# Fitting a minibinder to a helix-turn-helix domain containing protein

Our starting design was a 90-residue minibinder that sat against its target, a helix-turn-helix domain containing protein, mainly through its second and third helices.

Target sequence: MSPQAQKLLKYLKKHKKIQPLEALKELGIYRLSARILDLRNDGISITTNRIQVKNRQKEICVVAEYKLEAR

Starting binder: SKLYSREEASALIRELMEAFYGYDPNKASKEEEAKFEELHEIISRGILEQLGGKPATMDEIIGLFAELMSEITGNEPAIAAAIKKVKAAQ

Predicted complex (target, then binder):
């Protein structure tokens, strides 16, 4: 497991969920979706939730939120 | 192709972000300015770290910006529009 994947797993065990900007800011993870796939390939149960948000121009955007699940 | 220094890359990233977010520094409240500057610091640091401290072409910086904004926002039309606007201004 890569150092970034290890940091991500530790973060998720403590905080349960994460979004991409949070991952960049807190963990230095540039490609969160790729690190989530790494964890899934190692058998970690993670769900993706897609959250609709409105930006400053009132456009609808979809942001991924990843949640660590109990077995 | 021109190689952008760290300062030049940071400035280019700022232009891309201004276009993406529709940010006008002449009209922003102090709160809006603080949020924008925090985002610029986070995004610029992320991109510069991916570059490994090396000078980069405009296309390399734009590619990293597009990839990151896709991760953060998922707003592909706004990303494409921001890139088009900034390239036209160069």
């Amino acid at each position: 497991m890569s150092p970034q994947a290890q940091k991500l797993l530790k973060y998720l065990k403590k905080h349960k969920k994460i979004q991409p900007l949070e991952a960049l800011k807190e963990l230095g993870i540039y490609r969160l979706s790729a690190r989530i796939l790494d964890l899934r390939n190692d058998g970690i149960s993670i769900t993706t939730n897609r959250i609709q948000v409105k930006n400053r121009q009132k456009e609808i955007c979809v942001v991924a939120e990843y949640k660590l699940e109990a077995r | 192709s021109k190689l952008y220094s760290r300062e030049e890359a940071s400035a280019l990233i700022r232009e891309l972000m201004e276009a993406f977010y529709g940010y006008d520094p002449n009209k922003a409240s102090k709160e809006e300015e603080a949020k924008f500057e925090e985002l610029h610091e986070i995004i610029s640091r992320g991109i510069l770290e991916q570059l490994g401290g090396k000078p980069a072409t405009m296309d390399e910086i734009i590619g990293l910006f597009a990839e990151l904004m896709s991760e953060i926002t998922g707003n592909e039309p706004a990303i494409a529009a921001a890139i088009k606007k900034v390239k036209a201004a160069q």

Nothing here rests on binding measurements: every structure and outcome was computed.

The binder's Leu39, Ile42, Ile47, Leu64, Leu68 and Ile72 covered a largely hydrophobic patch formed by the target's Leu21, Leu24 and Tyr30. Around it, binder Glu38 paired with target Lys25, binder Glu67 paired with target Arg31, and binder Glu71 hydrogen-bonded to target Leu32 and Ser33. We compare each round with the baseline, the best design up to that point.

## Round 1: Glu32→Asp

Glu32→Asp left the modelled interface about as good as before, and was not kept. In the binder's second helix, the glutamate had no steady partner, whereas the aspartate rested against target Arg56. That extra contact brought no evident benefit.

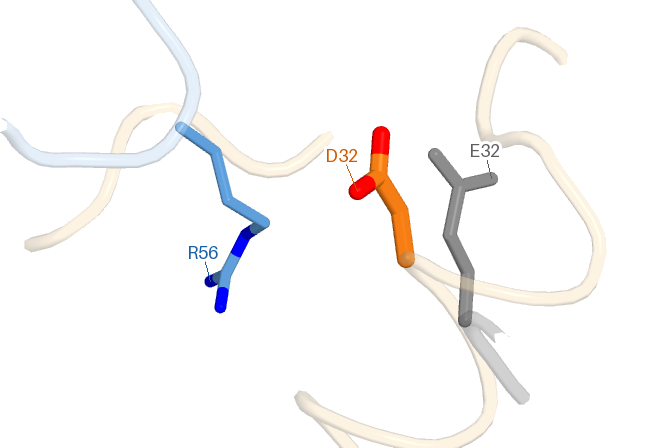
Glu32→Asp beside target Arg56, with the old side chain in gray, the new one in orange and the target in blue. In every panel, a dashed line is a polar contact in that particular model; the text follows the consensus of the predictions, so the two can differ.

## Round 2: Ile42→Val and Glu67→Arg

Together, Ile42→Val and Glu67→Arg were computed to be unfavorable. Valine still lay against target Leu24 and Lys25, but arginine replaced the salt bridge to target Arg31 with two neighboring positive charges. Binder Ile47 also lost touch with target Tyr30. Repulsion was a plausible cause, though this round could not separate the mutations.

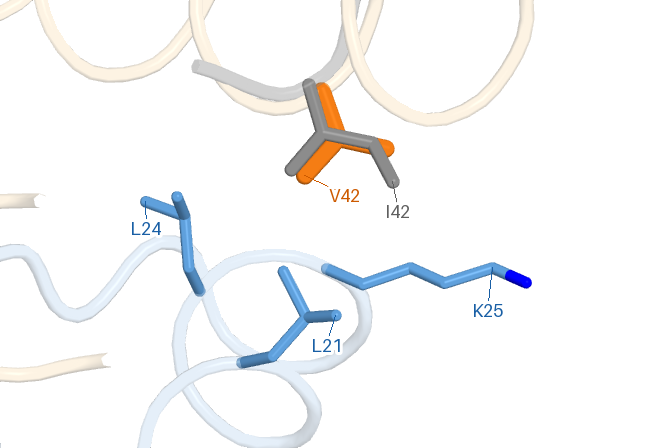
Ile42→Val with target Leu21, Leu24 and Lys25.

## Round 3: Thr73→Phe

With Thr73→Phe, the modelled interface improved, and this design became the baseline. Threonine, in the binder's third helix, had only grazed target Cys61, Val62 and Val63. Phenylalanine settled against Cys61 and Val63, probably because its large nonpolar ring could reach this hydrophobic strand. Elsewhere, binder Glu32 gained contact with target Arg56, while binder Asn75 left target Cys61.

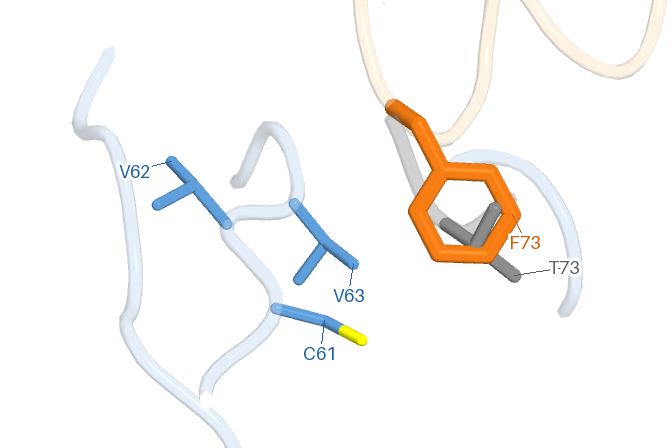
Thr73→Phe with target Cys61, Val62 and Val63.

## Round 4: Glu38→Trp and Ile47→Ser

The combination of Glu38→Trp and Ile47→Ser was predicted to be very harmful. These second-helix positions had supplied the salt bridge to target Lys25 and nonpolar cover for target Tyr30. The mutant could not be placed reliably on the target, so we have no new contacts to interpret, and neither mutation could be singled out.

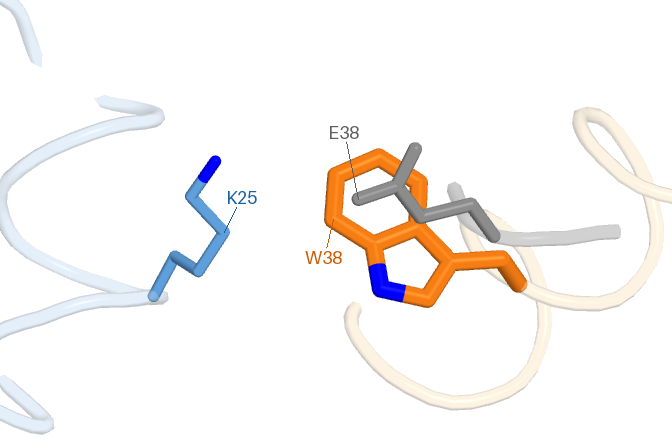
Glu38→Trp with target Lys25.

## Round 5: Glu67→Ser

After Glu67→Ser, the modelled interface deteriorated sharply. From the third helix, glutamate had both lain along target Arg31 and paired with its charge; small, neutral serine offered just a hydrogen bond, apparently a poor substitute. Binder Glu32 and Phe73 also parted from target Arg56 and Val63, respectively.

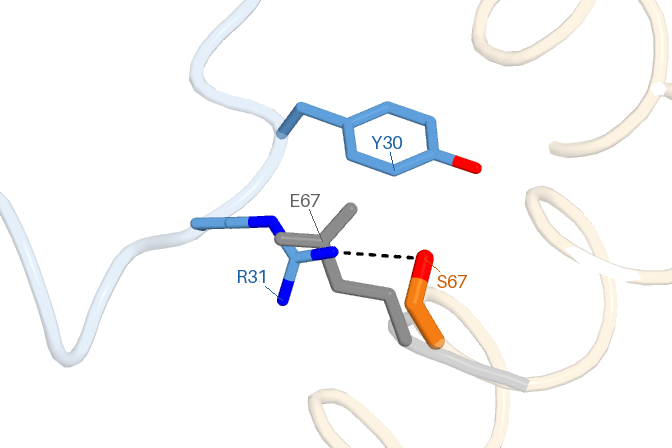
Glu67→Ser with target Tyr30 and Arg31.

## Round 6: Ile47→Met

Ile47→Met was predicted to be harmless but no gain, so isoleucine stayed. Both side chains leaned on target Tyr30, suggesting that this spot accepted either a branched or a flexible hydrophobic group.

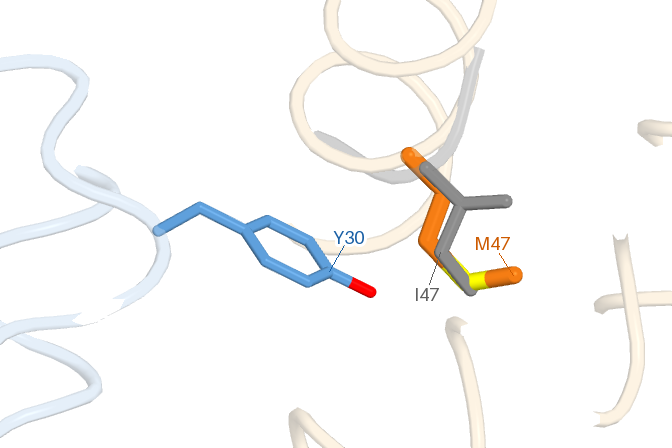
Ile47→Met with target Tyr30.

## Round 7: Glu67→Arg

The design carrying Glu67→Arg was expected to be a much weaker binder. The arginine touched target Tyr30, but put a positive charge near target Arg31 where the salt bridge had been. Binder Ile47 and Leu64 both lost their packing against that tyrosine, and new contacts with target Pro20 and Cys61 did not compensate. Tested alone, this mutation strengthened the case for a charge mismatch.

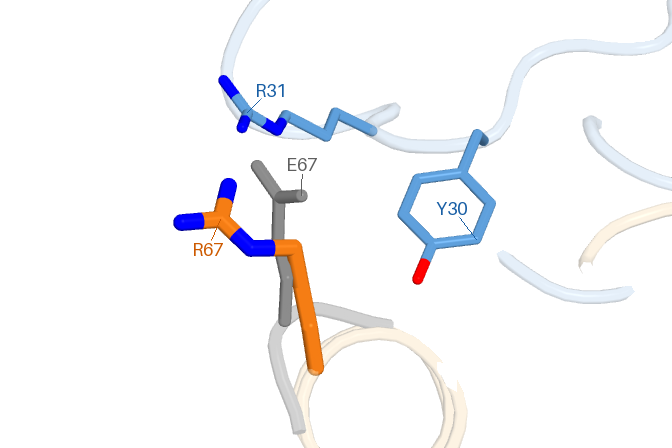
Glu67→Arg with target Tyr30 and Arg31.

## Round 8: Glu31→Lys and Phe73→Thr

Pairing Glu31→Lys with Phe73→Thr made the modelled interface deteriorate. Binder Glu31 had only brushed target Arg56, and lysine found no steady partner. Threonine gave up the ring's contacts with target Cys61 and Val63 and scarcely reached Val62. Given round 3, losing the ring was the likelier cause.

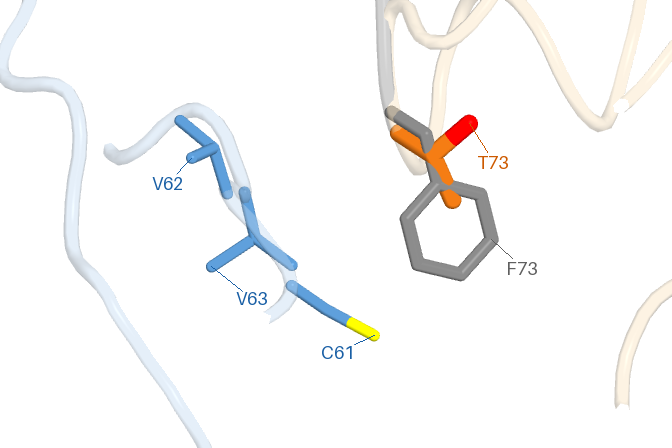
Phe73→Thr with target Cys61, Val62 and Val63.

## Round 9: Glu38→Tyr and Glu67→Leu

Glu38→Tyr with Glu67→Leu was computed to be unfavorable. Tyrosine lay against target Lys25 and hydrogen-bonded to it, while leucine met target Tyr30 and Arg31. Both salt bridges were gone, however, and binder Phe73 came away from target Cys61 and Val63. Neutral contacts seemingly could not make up for those losses.

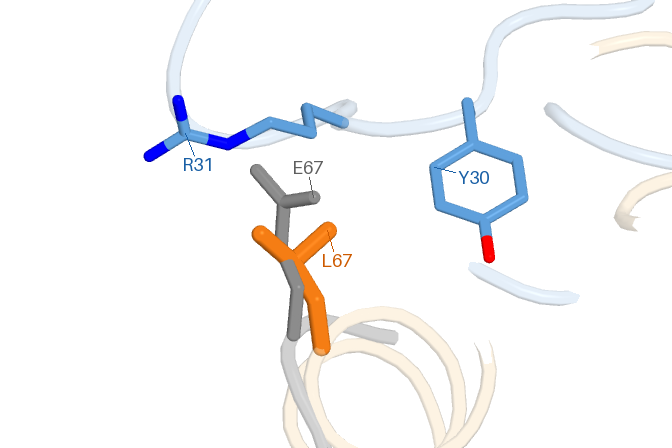
Glu67→Leu with target Tyr30 and Arg31.

## Round 10: Leu68→Lys

Leu68→Lys was predicted to be severely harmful. This third-helix leucine had nestled against target Leu24 and Tyr30, and with lysine no trustworthy arrangement of the complex emerged. Burying a charge in a hydrophobic patch is costly, which offered a likely explanation, although there were no new contacts to confirm it.

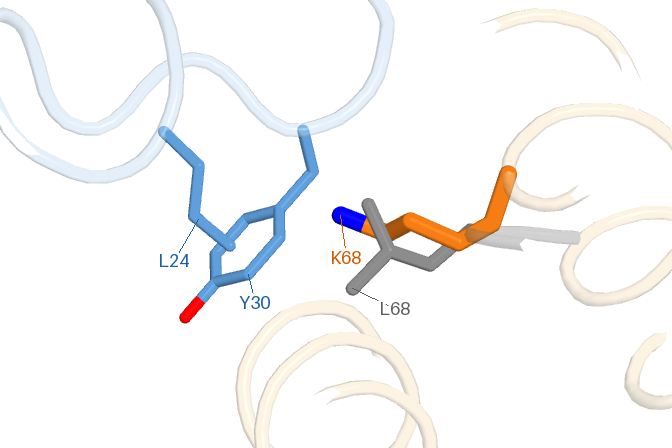
Leu68→Lys with target Leu24 and Tyr30.

## Round 11: Lys35→Arg and Gln50→Asn

With Lys35→Arg and Gln50→Asn, both in the second helix, the design was expected to be a weaker binder. Position 35 went from having no steady partner to skimming target Leu21. Asparagine kept glutamine's contact with target Tyr30 and added a hydrogen bond to target Arg31. These contacts did not explain the decline.

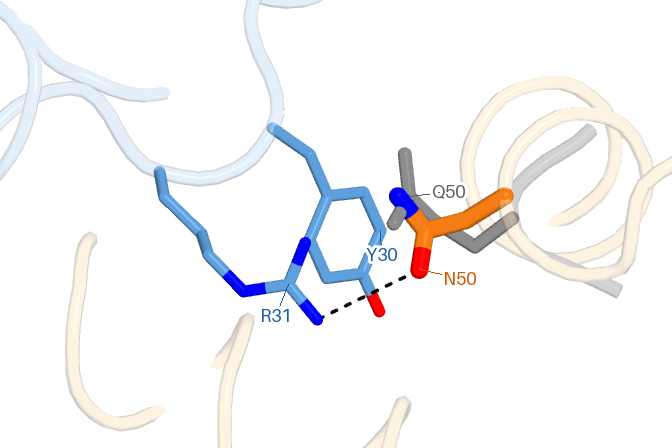
Gln50→Asn with target Tyr30 and Arg31.

## Round 12: Glu71→Tyr

Glu71→Tyr was computed to be strongly unfavorable. From the third helix, glutamate had hydrogen-bonded to the backbone of target Leu32 and Ser33 and to the Ser33 side chain. Tyrosine preserved the contact with target Arg31 but none of those bonds, presumably because a bulky ring could not mimic a compact carboxylate. Packing against target Tyr30 and Cys61 suffered too.

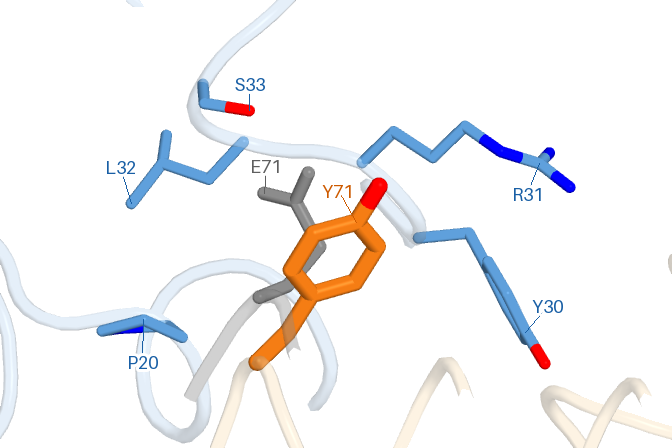
Glu71→Tyr with target Pro20, Tyr30, Arg31, Leu32 and Ser33.

## Round 13: Leu39→Tyr and Leu64→Tyr

Under Leu39→Tyr and Leu64→Tyr, the modelled interface deteriorated greatly. Yet binder Tyr39 still met target Leu21, and binder Tyr64 retained both the packing and the backbone hydrogen bond with target Tyr30. Binder Phe73 lost target Cys61, while other contacts appeared. The larger rings may have fitted poorly, but the contacts alone did not account for so large a drop.

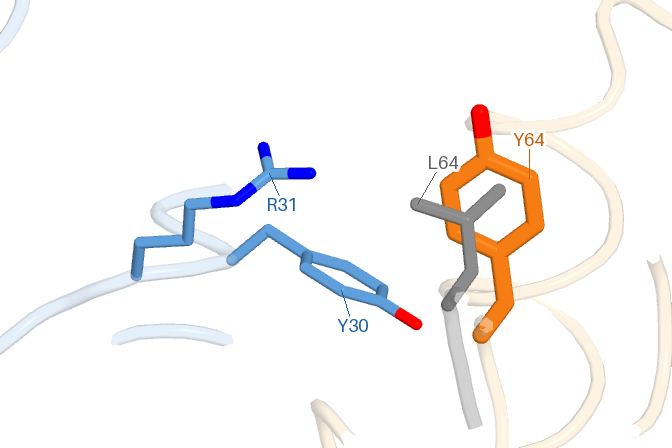
Leu64→Tyr with target Tyr30 and Arg31.

## Round 14: Glu38→Asp

Glu38→Asp was predicted to be harmful. The charge was unchanged, but aspartate, shorter by one carbon, hardly reached target Lys25, and the salt bridge disappeared. Here, length appeared to matter along with charge.

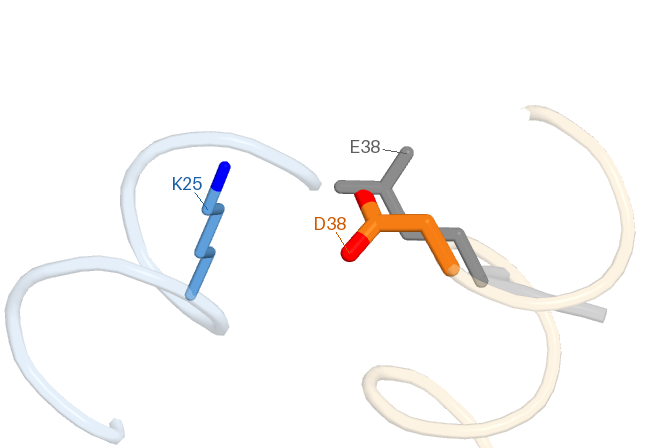
Glu38→Asp with target Lys25.

## Round 15: Glu32→Ala and Glu71→Gln

Glu32→Ala plus Glu71→Gln gave what was expected to be a far weaker binder. Alanine lost contact with target Arg56. Glutamine abandoned target Arg31, Leu32 and Ser33, instead touching target Pro20 and hydrogen-bonding to the Tyr30 backbone. Binder Phe73 also left the target strand. Round 12 pointed toward position 71 as the main cause, but the alanine could have contributed.

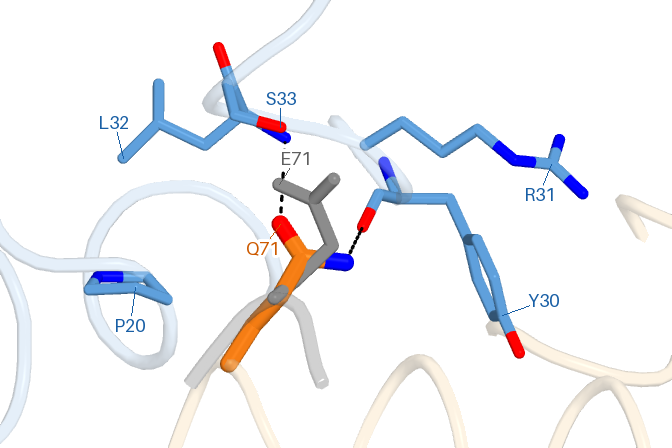
Glu71→Gln with target Pro20, Tyr30, Arg31, Leu32 and Ser33.

## Round 16: Ile42→Leu and Ile72→Val

Together, Ile42→Leu and Ile72→Val were computed to be favorable, and both entered the baseline. Leucine kept the contacts with target Leu24 and Lys25 and added Leu21. Valine still touched target Leu21, but now also met Val63 and formed a hydrogen bond between its own backbone and that of target Ala64. Binder Leu68 gained contact with target Leu21 as binder Leu39 lost it. The smaller valine may have let the third helix approach the target strand, though the credit belonged to the pair.

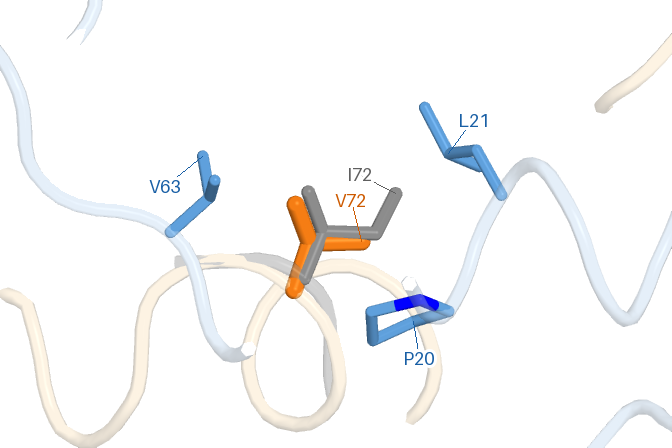
Ile72→Val with target Pro20, Leu21 and Val63.

## The design with Ile42→Leu, Ile72→Val and Thr73→Phe

The best design overall carried Ile42→Leu, Ile72→Val and Thr73→Phe. It was expected to be a stronger binder than the start, and its interface was predicted with confidence. In this model, binder Phe73 rested on target Val63.

Final binder: SKLYSREEASALIRELMEAFYGYDPNKASKEEEAKFEELHELISRGILEQLGGKPATMDEIIGLFAELMSEVFGNEPAIAAAIKKVKAAQ

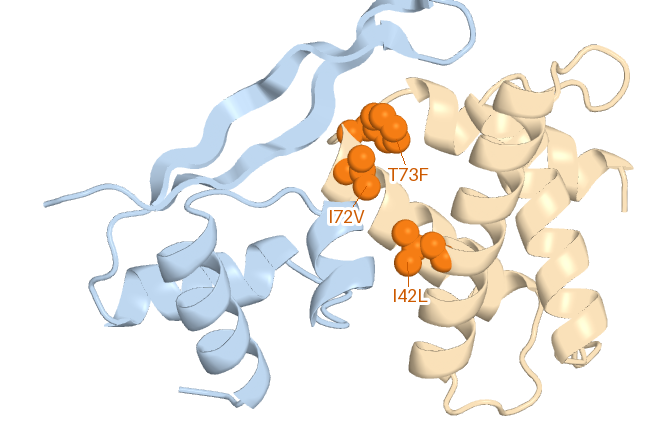
The whole final complex, with the target in pale blue, the binder in pale orange and the side chains changed from the start as orange spheres.

## What this target wanted from a binder

The predictions favored an aliphatic center, with binder Leu42, Leu64, Leu68 and Val72 covering target Leu21, Leu24 and Tyr30, and either isoleucine or methionine at position 47. They also favored extending that surface to the target strand around Val63, using phenylalanine at binder position 73.

Around this center, they favored three binder glutamates: Glu38, long enough to reach target Lys25; Glu67, opposite target Arg31; and Glu71, hydrogen-bonded to target Leu32 and Ser33.

The changes to avoid, by these predictions, were shortening Glu38, neutralizing or reversing the charge at 67, giving up the carboxylate at 71, placing lysine at 68, and putting tyrosines at 39 and 64 together.